Edits to a minibinder against a Vibrio NIPSNAP domain-containing protein

A proline set within a helix marks the centre of the binding site on this target, a NIPSNAP domain-containing protein from Vibrio. Along the helix, acidic residues lie to one side of it, and to the other a lysine leads toward a loop.

Target sequence: MIELREYKLFEGEKENWLKFMEEVVLPHQIKCGMKILFQSIYEDESKNVWFVWARQYDSEEHKIKANEATYNEWWISEVRPKVFTMIDKDAVRVRWLEELG

Starting binder sequence: SKIKLPKDSDSKESKNYSVDIAGVTIIRDGDKIIIIEGDKVLYFFDVKNLREVLKGVWRAKAKRKDEDGKEVSVILYIAFDEEEGKVYIQYIN

Folding the sequences together gives this model.
Amino acid sequence: MIELREYKLFEGEKENWLKFMEEVVLPHQIKCGMKILFQSIYEDESKNVWFVWARQYDSEEHKIKANEATYNEWWISEVRPKVFTMIDKDAVRVRWLEELG
Amino acid sequence: SKIKLPKDSDSKESKNYSVDIAGVTIIRDGDKIIIIEGDKVLYFFDVKNLREVLKGVWRAKAKRKDEDGKEVSVILYIAFDEEEGKVYIQYIN
């Protein structure tokens, strides 16, 4: 199971977001058992900067356990508000991809 | 598989050490760290490229060998979960 996530970054927040990914988001989610497939940046036709990344789950059980650990009280109260200062909450896209082997 | 790494203090007093974590051996030889599973080198990096980004979570600019033996640069994360006694290790290109 692959979860593709796309974040529209607010203007001027690219460097701040990438540092936050490196120092907070990735370390926390990896400690919580998340499998990160990739992370990347692209720029759309309107010059918006998008952060695109994917998480992989080996099973429904893995998905449930990793998500429960990731979205704990600290994450919701301390981390999530900071995330939404850097990415547009209303433009978040999440898609589930089928693995073709 | 669970992988346990020595935390912080072991590297200050010793320039060389080796520790086994769930079938993975982590070796420090001077300024280099090498991560081995059996006879296969999984990752290798200079110790100056290693930093703790959260308590118990380390990030390294490392190298691995692909299936053809070619060196590929990766970002390696090594995370300890003290409560469950687990270690997570993965790379990101």

All structures and outcomes here are computed predictions, and none has been tested in the laboratory.

The 93-residue binder meets the site with strands 5 to 8. Its Val53, Leu54, Val57 and Tyr77 gather around the target's Pro27, while its Arg51 and Arg59 face the acidic patch of Glu22 and Glu23. On strand 8, binder Tyr88, Gln90 and Ile92 lie along the helix end and the target loop from Gly33 to Ile36. Each mutant is made from the template, the best design so far, and compared with it. All edits are in the binder.

1. With Q90N, predicted affinity is much higher. On strand 8, Gln90 rests against target Ile30 and hydrogen-bonds to the backbone of Met34 and Ile36. Asparagine, one methylene shorter, gives up the Met34 bond, keeps the Ile36 bond and lies against both isoleucines. The shorter amide probably fits the gap between strand and loop better. This mutant becomes the template.

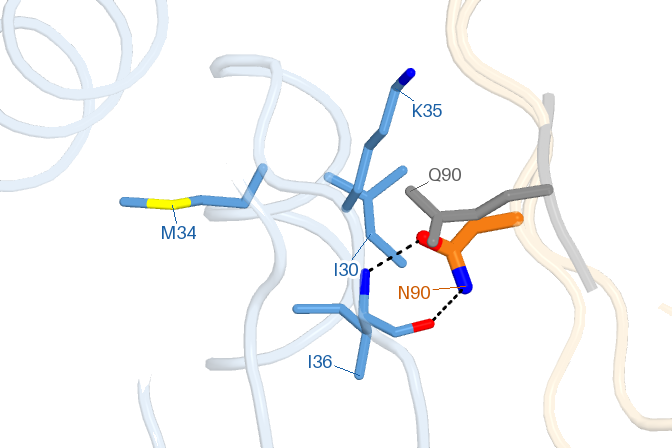
Q90N beside target Ile30, Met34, Lys35 and Ile36, with the old side chain gray, the new one orange and target residues blue. Only one of the repeated predictions is pictured each time, with dashes for its possible hydrogen bonds; the discussion ignores those that don't recur across predictions.

2. R51M+Y88R+N90Q+I92M is strongly disfavored by the calculation. The edits remove the charge that pairs with target Glu22, replace the ring lying on Ile30, Lys31 and Gly33, restore the longer amide and alter the side chain facing Leu26 and Gln39. The mutant cannot be placed reliably on the target. The return to glutamine probably contributes, though its share is unknown.

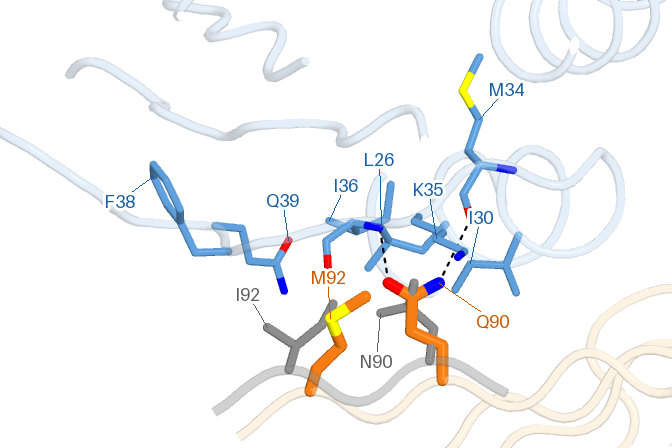
N90Q and I92M near target Leu26, Ile30, Ile36 and Gln39.

3. R51G is predicted to impair binding severely. In the template, Arg51 on strand 5 forms a salt bridge with target Glu22. Glycine makes no lasting contact, and a new one between binder Ala79 and target Ile30 does not compensate. Lost charge pairing is a likely cause, although glycine may also loosen the strand.

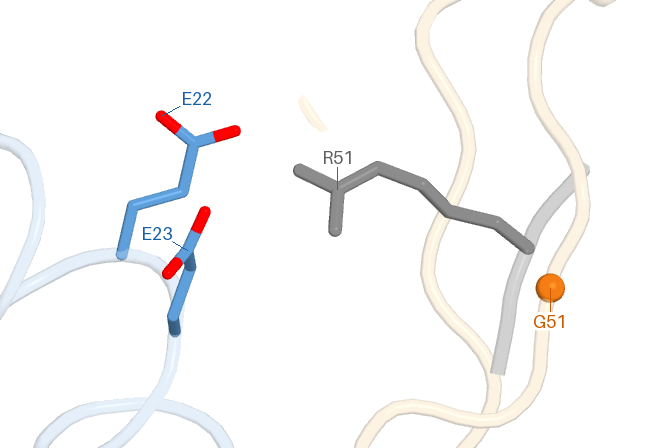
R51G opposite target Glu22 and Glu23.

4. N90M underperforms in silico by a wide margin. Methionine is longer than asparagine and lacks the amide that bonds to the backbone of target Ile36. No dependable binding geometry emerges, which suggests that a flexible nonpolar chain cannot stand in for that bond.

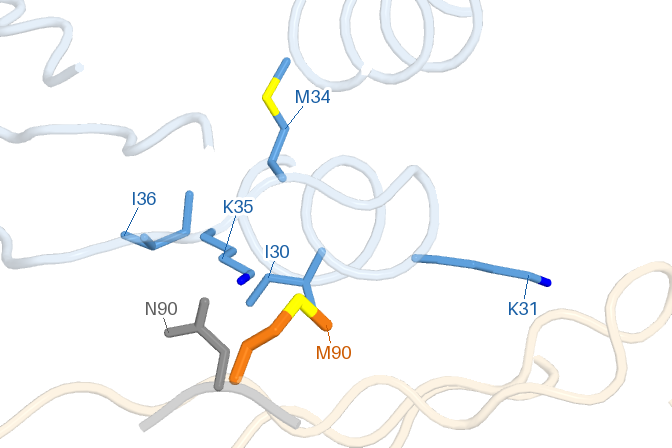
N90M overlaid on the template's pose, near target Ile30, Met34 and Ile36.

5. For G56A+Y77K+Y88R+I92K, predicted affinity is far lower. Gly56, in a binder loop, only grazes target Lys31, but Tyr77 on strand 7 covers Leu26, Pro27 and Ile30 and bonds to the Glu22 backbone. It and the strand 8 residues Tyr88 and Ile92 all become cationic, and the binder's placement turns uncertain. Such charges plausibly suit neither the target's nonpolar patch nor its Lys31.

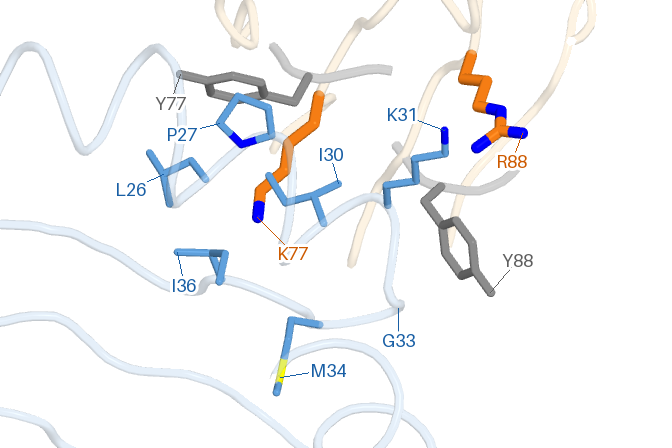
Y77K and Y88R overlaid on the template's pose, near target Leu26, Pro27, Ile30 and Lys31.

6. The calculation heavily disfavors K55R+R59P+Y91V+I92T. In the template, the loop residue Lys55 bonds through its backbone to target Lys31, Arg59 pairs with Glu22, Tyr91 brushes Ile36, and Ile92 meets Leu26 and Gln39. The mutant has no well-defined position on the target. A proline in strand 6 could distort the sheet as well as remove a salt bridge, but its effect is not isolated.

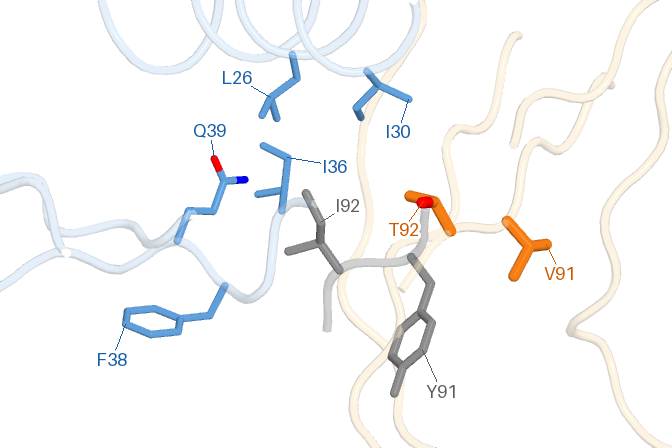
I92T and Y91V overlaid on the template's pose, near target Leu26, Ile36 and Gln39.

7. N90L lowers predicted affinity sharply. Leucine resembles asparagine in length and branching, yet its side chain cannot hydrogen-bond to target Ile36, and the modelled complex is unreliable. Shape alone seems insufficient here, even between target isoleucines.

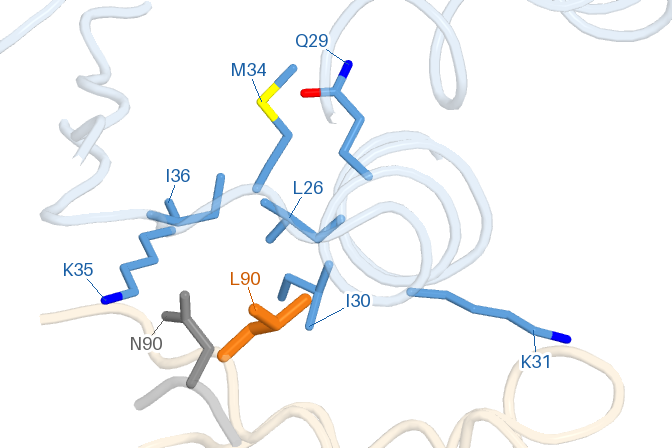
N90L overlaid on the template's pose, near target Ile30, Met34 and Ile36.

8. V53D underperforms the template in silico. Val53 on strand 5 sits against target Pro27, whereas aspartate leaves the proline and just reaches Glu23. Binder Arg51 also loses its salt bridge to Glu22, although binder Ile75 and Ala79 gain contacts with target Glu22 and Ile30, respectively. A carboxylate is probably a poor partner for both the proline ring and the acids beside it.

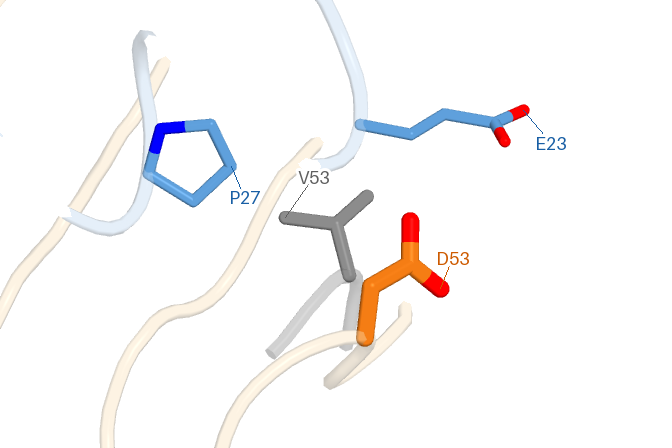
V53D beside target Glu23 and Pro27.

9. R51Y+K55W+V57W+N90V is predicted to impair binding greatly. Aromatic rings replace the arginine paired with target Glu22, the loop lysine beside Lys31 and the strand 6 valine resting on Pro27 and Lys31. The amide that bonds to target Ile36 goes too. With no trustworthy arrangement to inspect, crowding and lost polar contacts both remain possible causes.

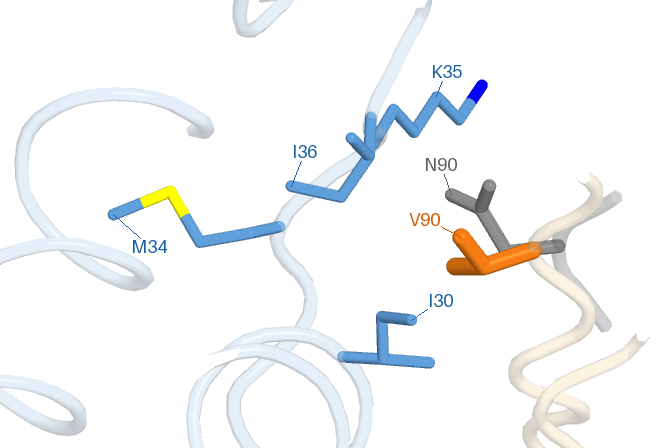
N90V overlaid on the template's pose, near target Ile30, Met34 and Ile36.

10. R59L+Y88R+N90T+I92F falls far below the template in predicted affinity. The mutant gives up a charge facing target Glu22, the ring over Lys31 and Gly33, and the amide at Ile36, while adding bulk near Leu26. Threonine can form hydrogen bonds, but the binding mode is unresolved and the accompanying edits obscure its own effect.

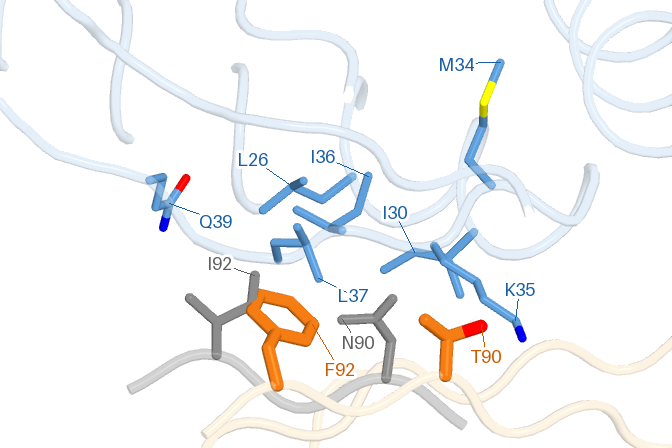
I92F and N90T overlaid on the template's pose, near target Leu26, Ile30, Ile36 and Gln39.

11. D81N is predicted to improve binding. Asp81 on strand 7 has no persistent target contact, but asparagine hydrogen-bonds to the backbone of target Lys31, and nearby binder Ala79 gains contact with Ile30. An amide can donate a hydrogen bond where a carboxylate cannot, which probably suits the exposed carbonyls at the end of the helix. The edit joins Q90N in the template.

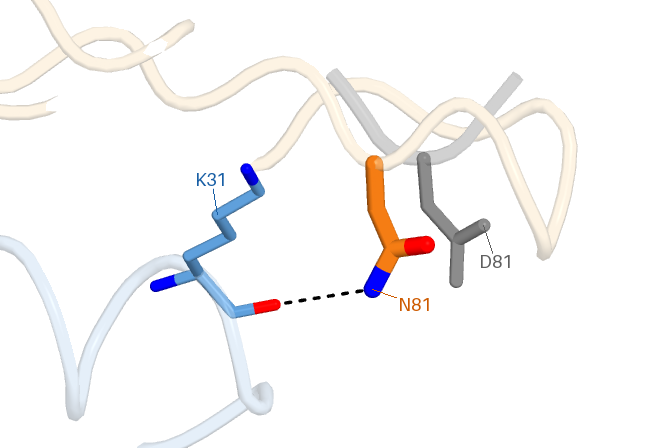
D81N beside target Lys31.

12. N90V, now on its own, is strongly disfavored by the calculation. Valine is generally comfortable in a strand, but it offers no side-chain bond to target Ile36, and the binder takes up no convincing position. As with methionine and leucine, the result points to a need for a polar group here.

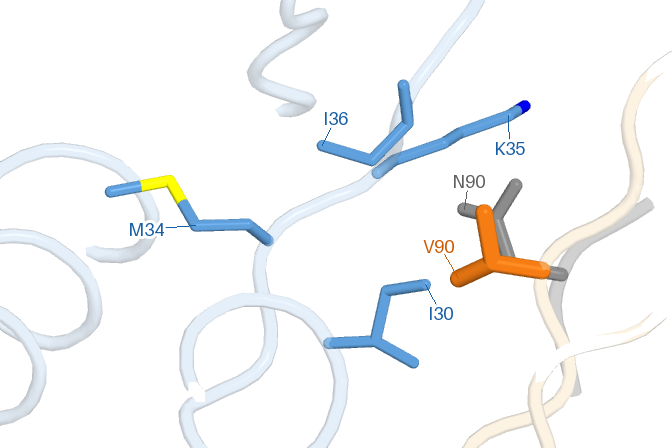
N90V overlaid on the template's pose, near target Ile30, Met34, Lys35 and Ile36.

13. Predicted affinity is lower with R59L. Arg59 on strand 6 both lies against target Glu22 and forms a salt bridge with it. Leucine preserves the packing without the charge, so the ion pair appears to add something that touch alone does not.

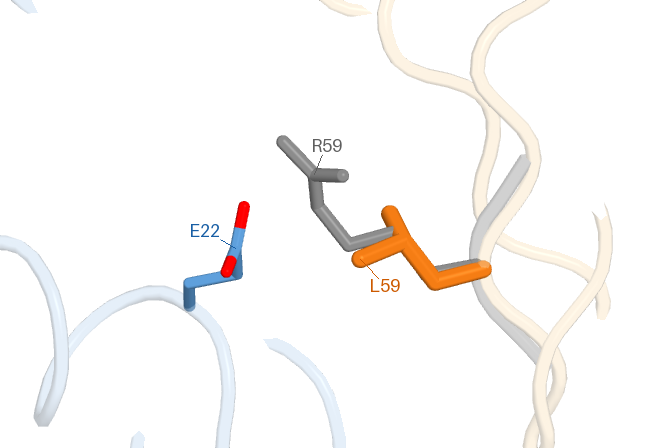
R59L beside target Glu22.

14. R51V+R59K+A79I+Y88S badly underperforms in silico. Binder Arg51, which in this template pairs with target Glu22 and Glu23, loses its charge, while position 59 stays positive. The small Ala79 grows where it meets target Ile30 and Lys31, and the ring over Lys31 and Gly33 disappears. The complex is too uncertain to show which change matters most.

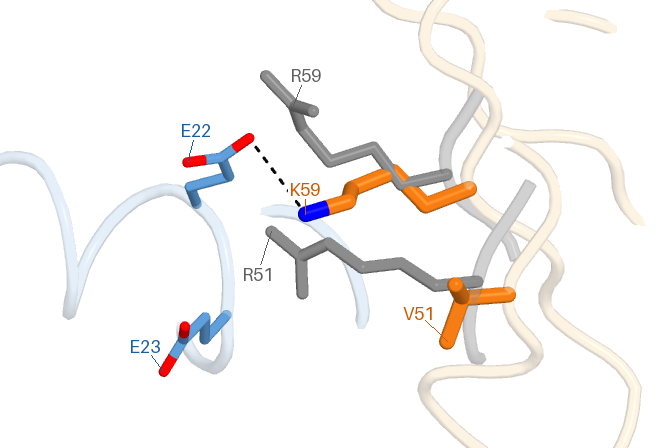
R59K and R51V opposite target Glu22 and Glu23.

15. The calculation favors K7D+S18E+F80W+I92M. Binder positions 7, in a loop, and 18, on strand 1, make no sustained target contact before or after, and either ring at position 80 on strand 7 only skims target Lys31. Ile92 touches just Ile36 in this template, whereas methionine spreads across target Leu26, Ile36 and Gln39. That reach may explain the gain, but no mutant tests it alone. All four edits enter the template.

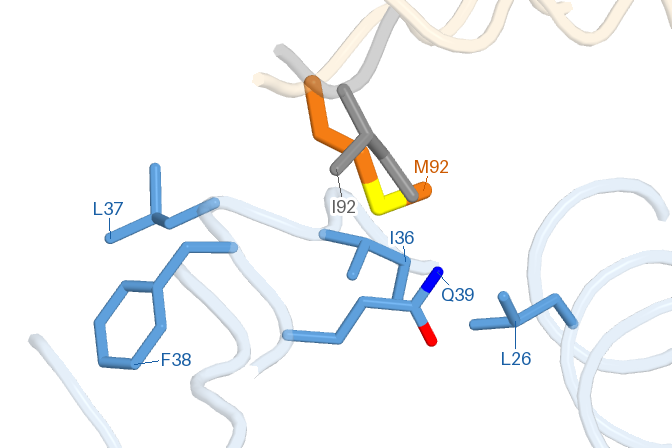
I92M among target Leu26, Ile36, Leu37, Phe38 and Gln39.

16. With L54F+R59I+Y77G+E84Q, predicted affinity drops steeply. The edits enlarge the strand 5 side chain on target Pro27 and His28, remove a charge paired with Glu22, and strip away the ring covering Leu26, Pro27 and Ile30. Glu84, in a binder loop, has no regular contact to lose. No reliable complex results, and the missing tyrosine is a plausible but unproven cause.

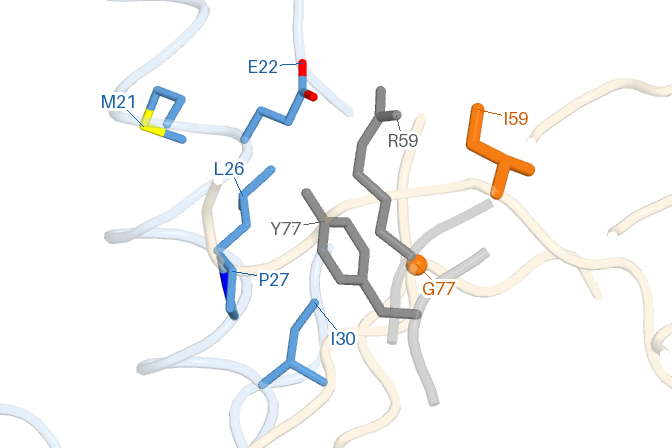
Y77G and R59I overlaid on the template's pose, near target Glu22, Leu26, Pro27 and Ile30.

17. I21Y leaves predicted affinity essentially unchanged. Neither isoleucine nor tyrosine at this strand 1 position engages the target consistently, which fits the neutral result. The edit is not carried forward.

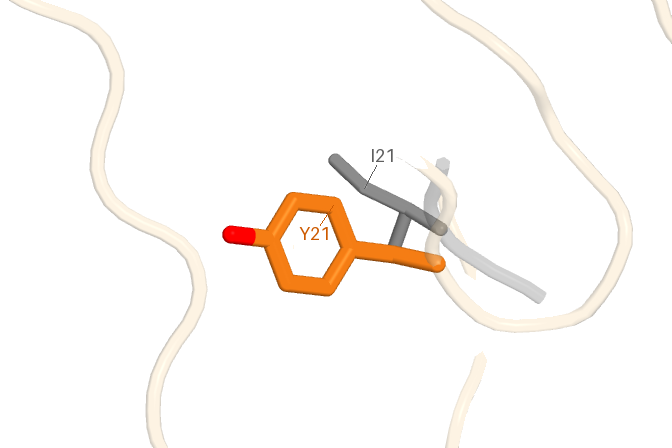
I21Y, with no target residue close enough to be drawn.

The best design overall is mutant 15, which carries K7D+S18E+F80W+D81N+Q90N+I92M relative to the start. Its predicted affinity is far higher than that of the starting binder, and its interface is modelled with confidence.

Final binder sequence: SKIKLPDDSDSKESKNYEVDIAGVTIIRDGDKIIIIEGDKVLYFFDVKNLREVLKGVWRAKAKRKDEDGKEVSVILYIAWNEEEGKVYINYMN

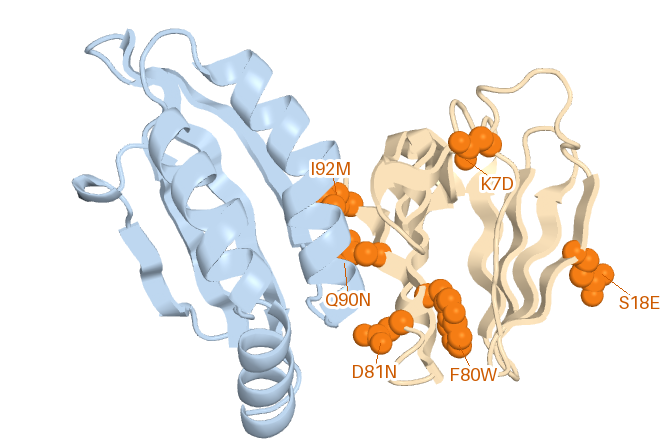
The whole final complex, with the target pale blue, the binder pale orange and the side chains that differ from the start as orange spheres.

The predictions favor a binder that covers the target's nonpolar helix face and matches the polar groups at either end. In the centre, binder Val53, Leu54, Val57 and Tyr77 surround target Pro27, while Ala79 and Tyr88 cover Ile30 and Lys31, and Met92 extends over Leu26, Ile36 and Gln39. Aliphatic and aromatic side chains appear to suit these positions, although only position 53 is tested alone. At the acidic end, the calculation favors arginines at binder positions 51 and 59, facing target Glu22 and, for Arg51, Glu23. At the other end it favors short neutral amides that bond to the target backbone: Asn81 to Lys31 and, above all, Asn90 to Ile36.

The predictions argue against a longer amide or a nonpolar side chain at binder position 90, an acid at 53 or 81, and removal of the charge at 51 or 59. On the weaker evidence of combined edits, they also discourage replacing the rings of binder Tyr77 and Tyr88 with small or positively charged residues.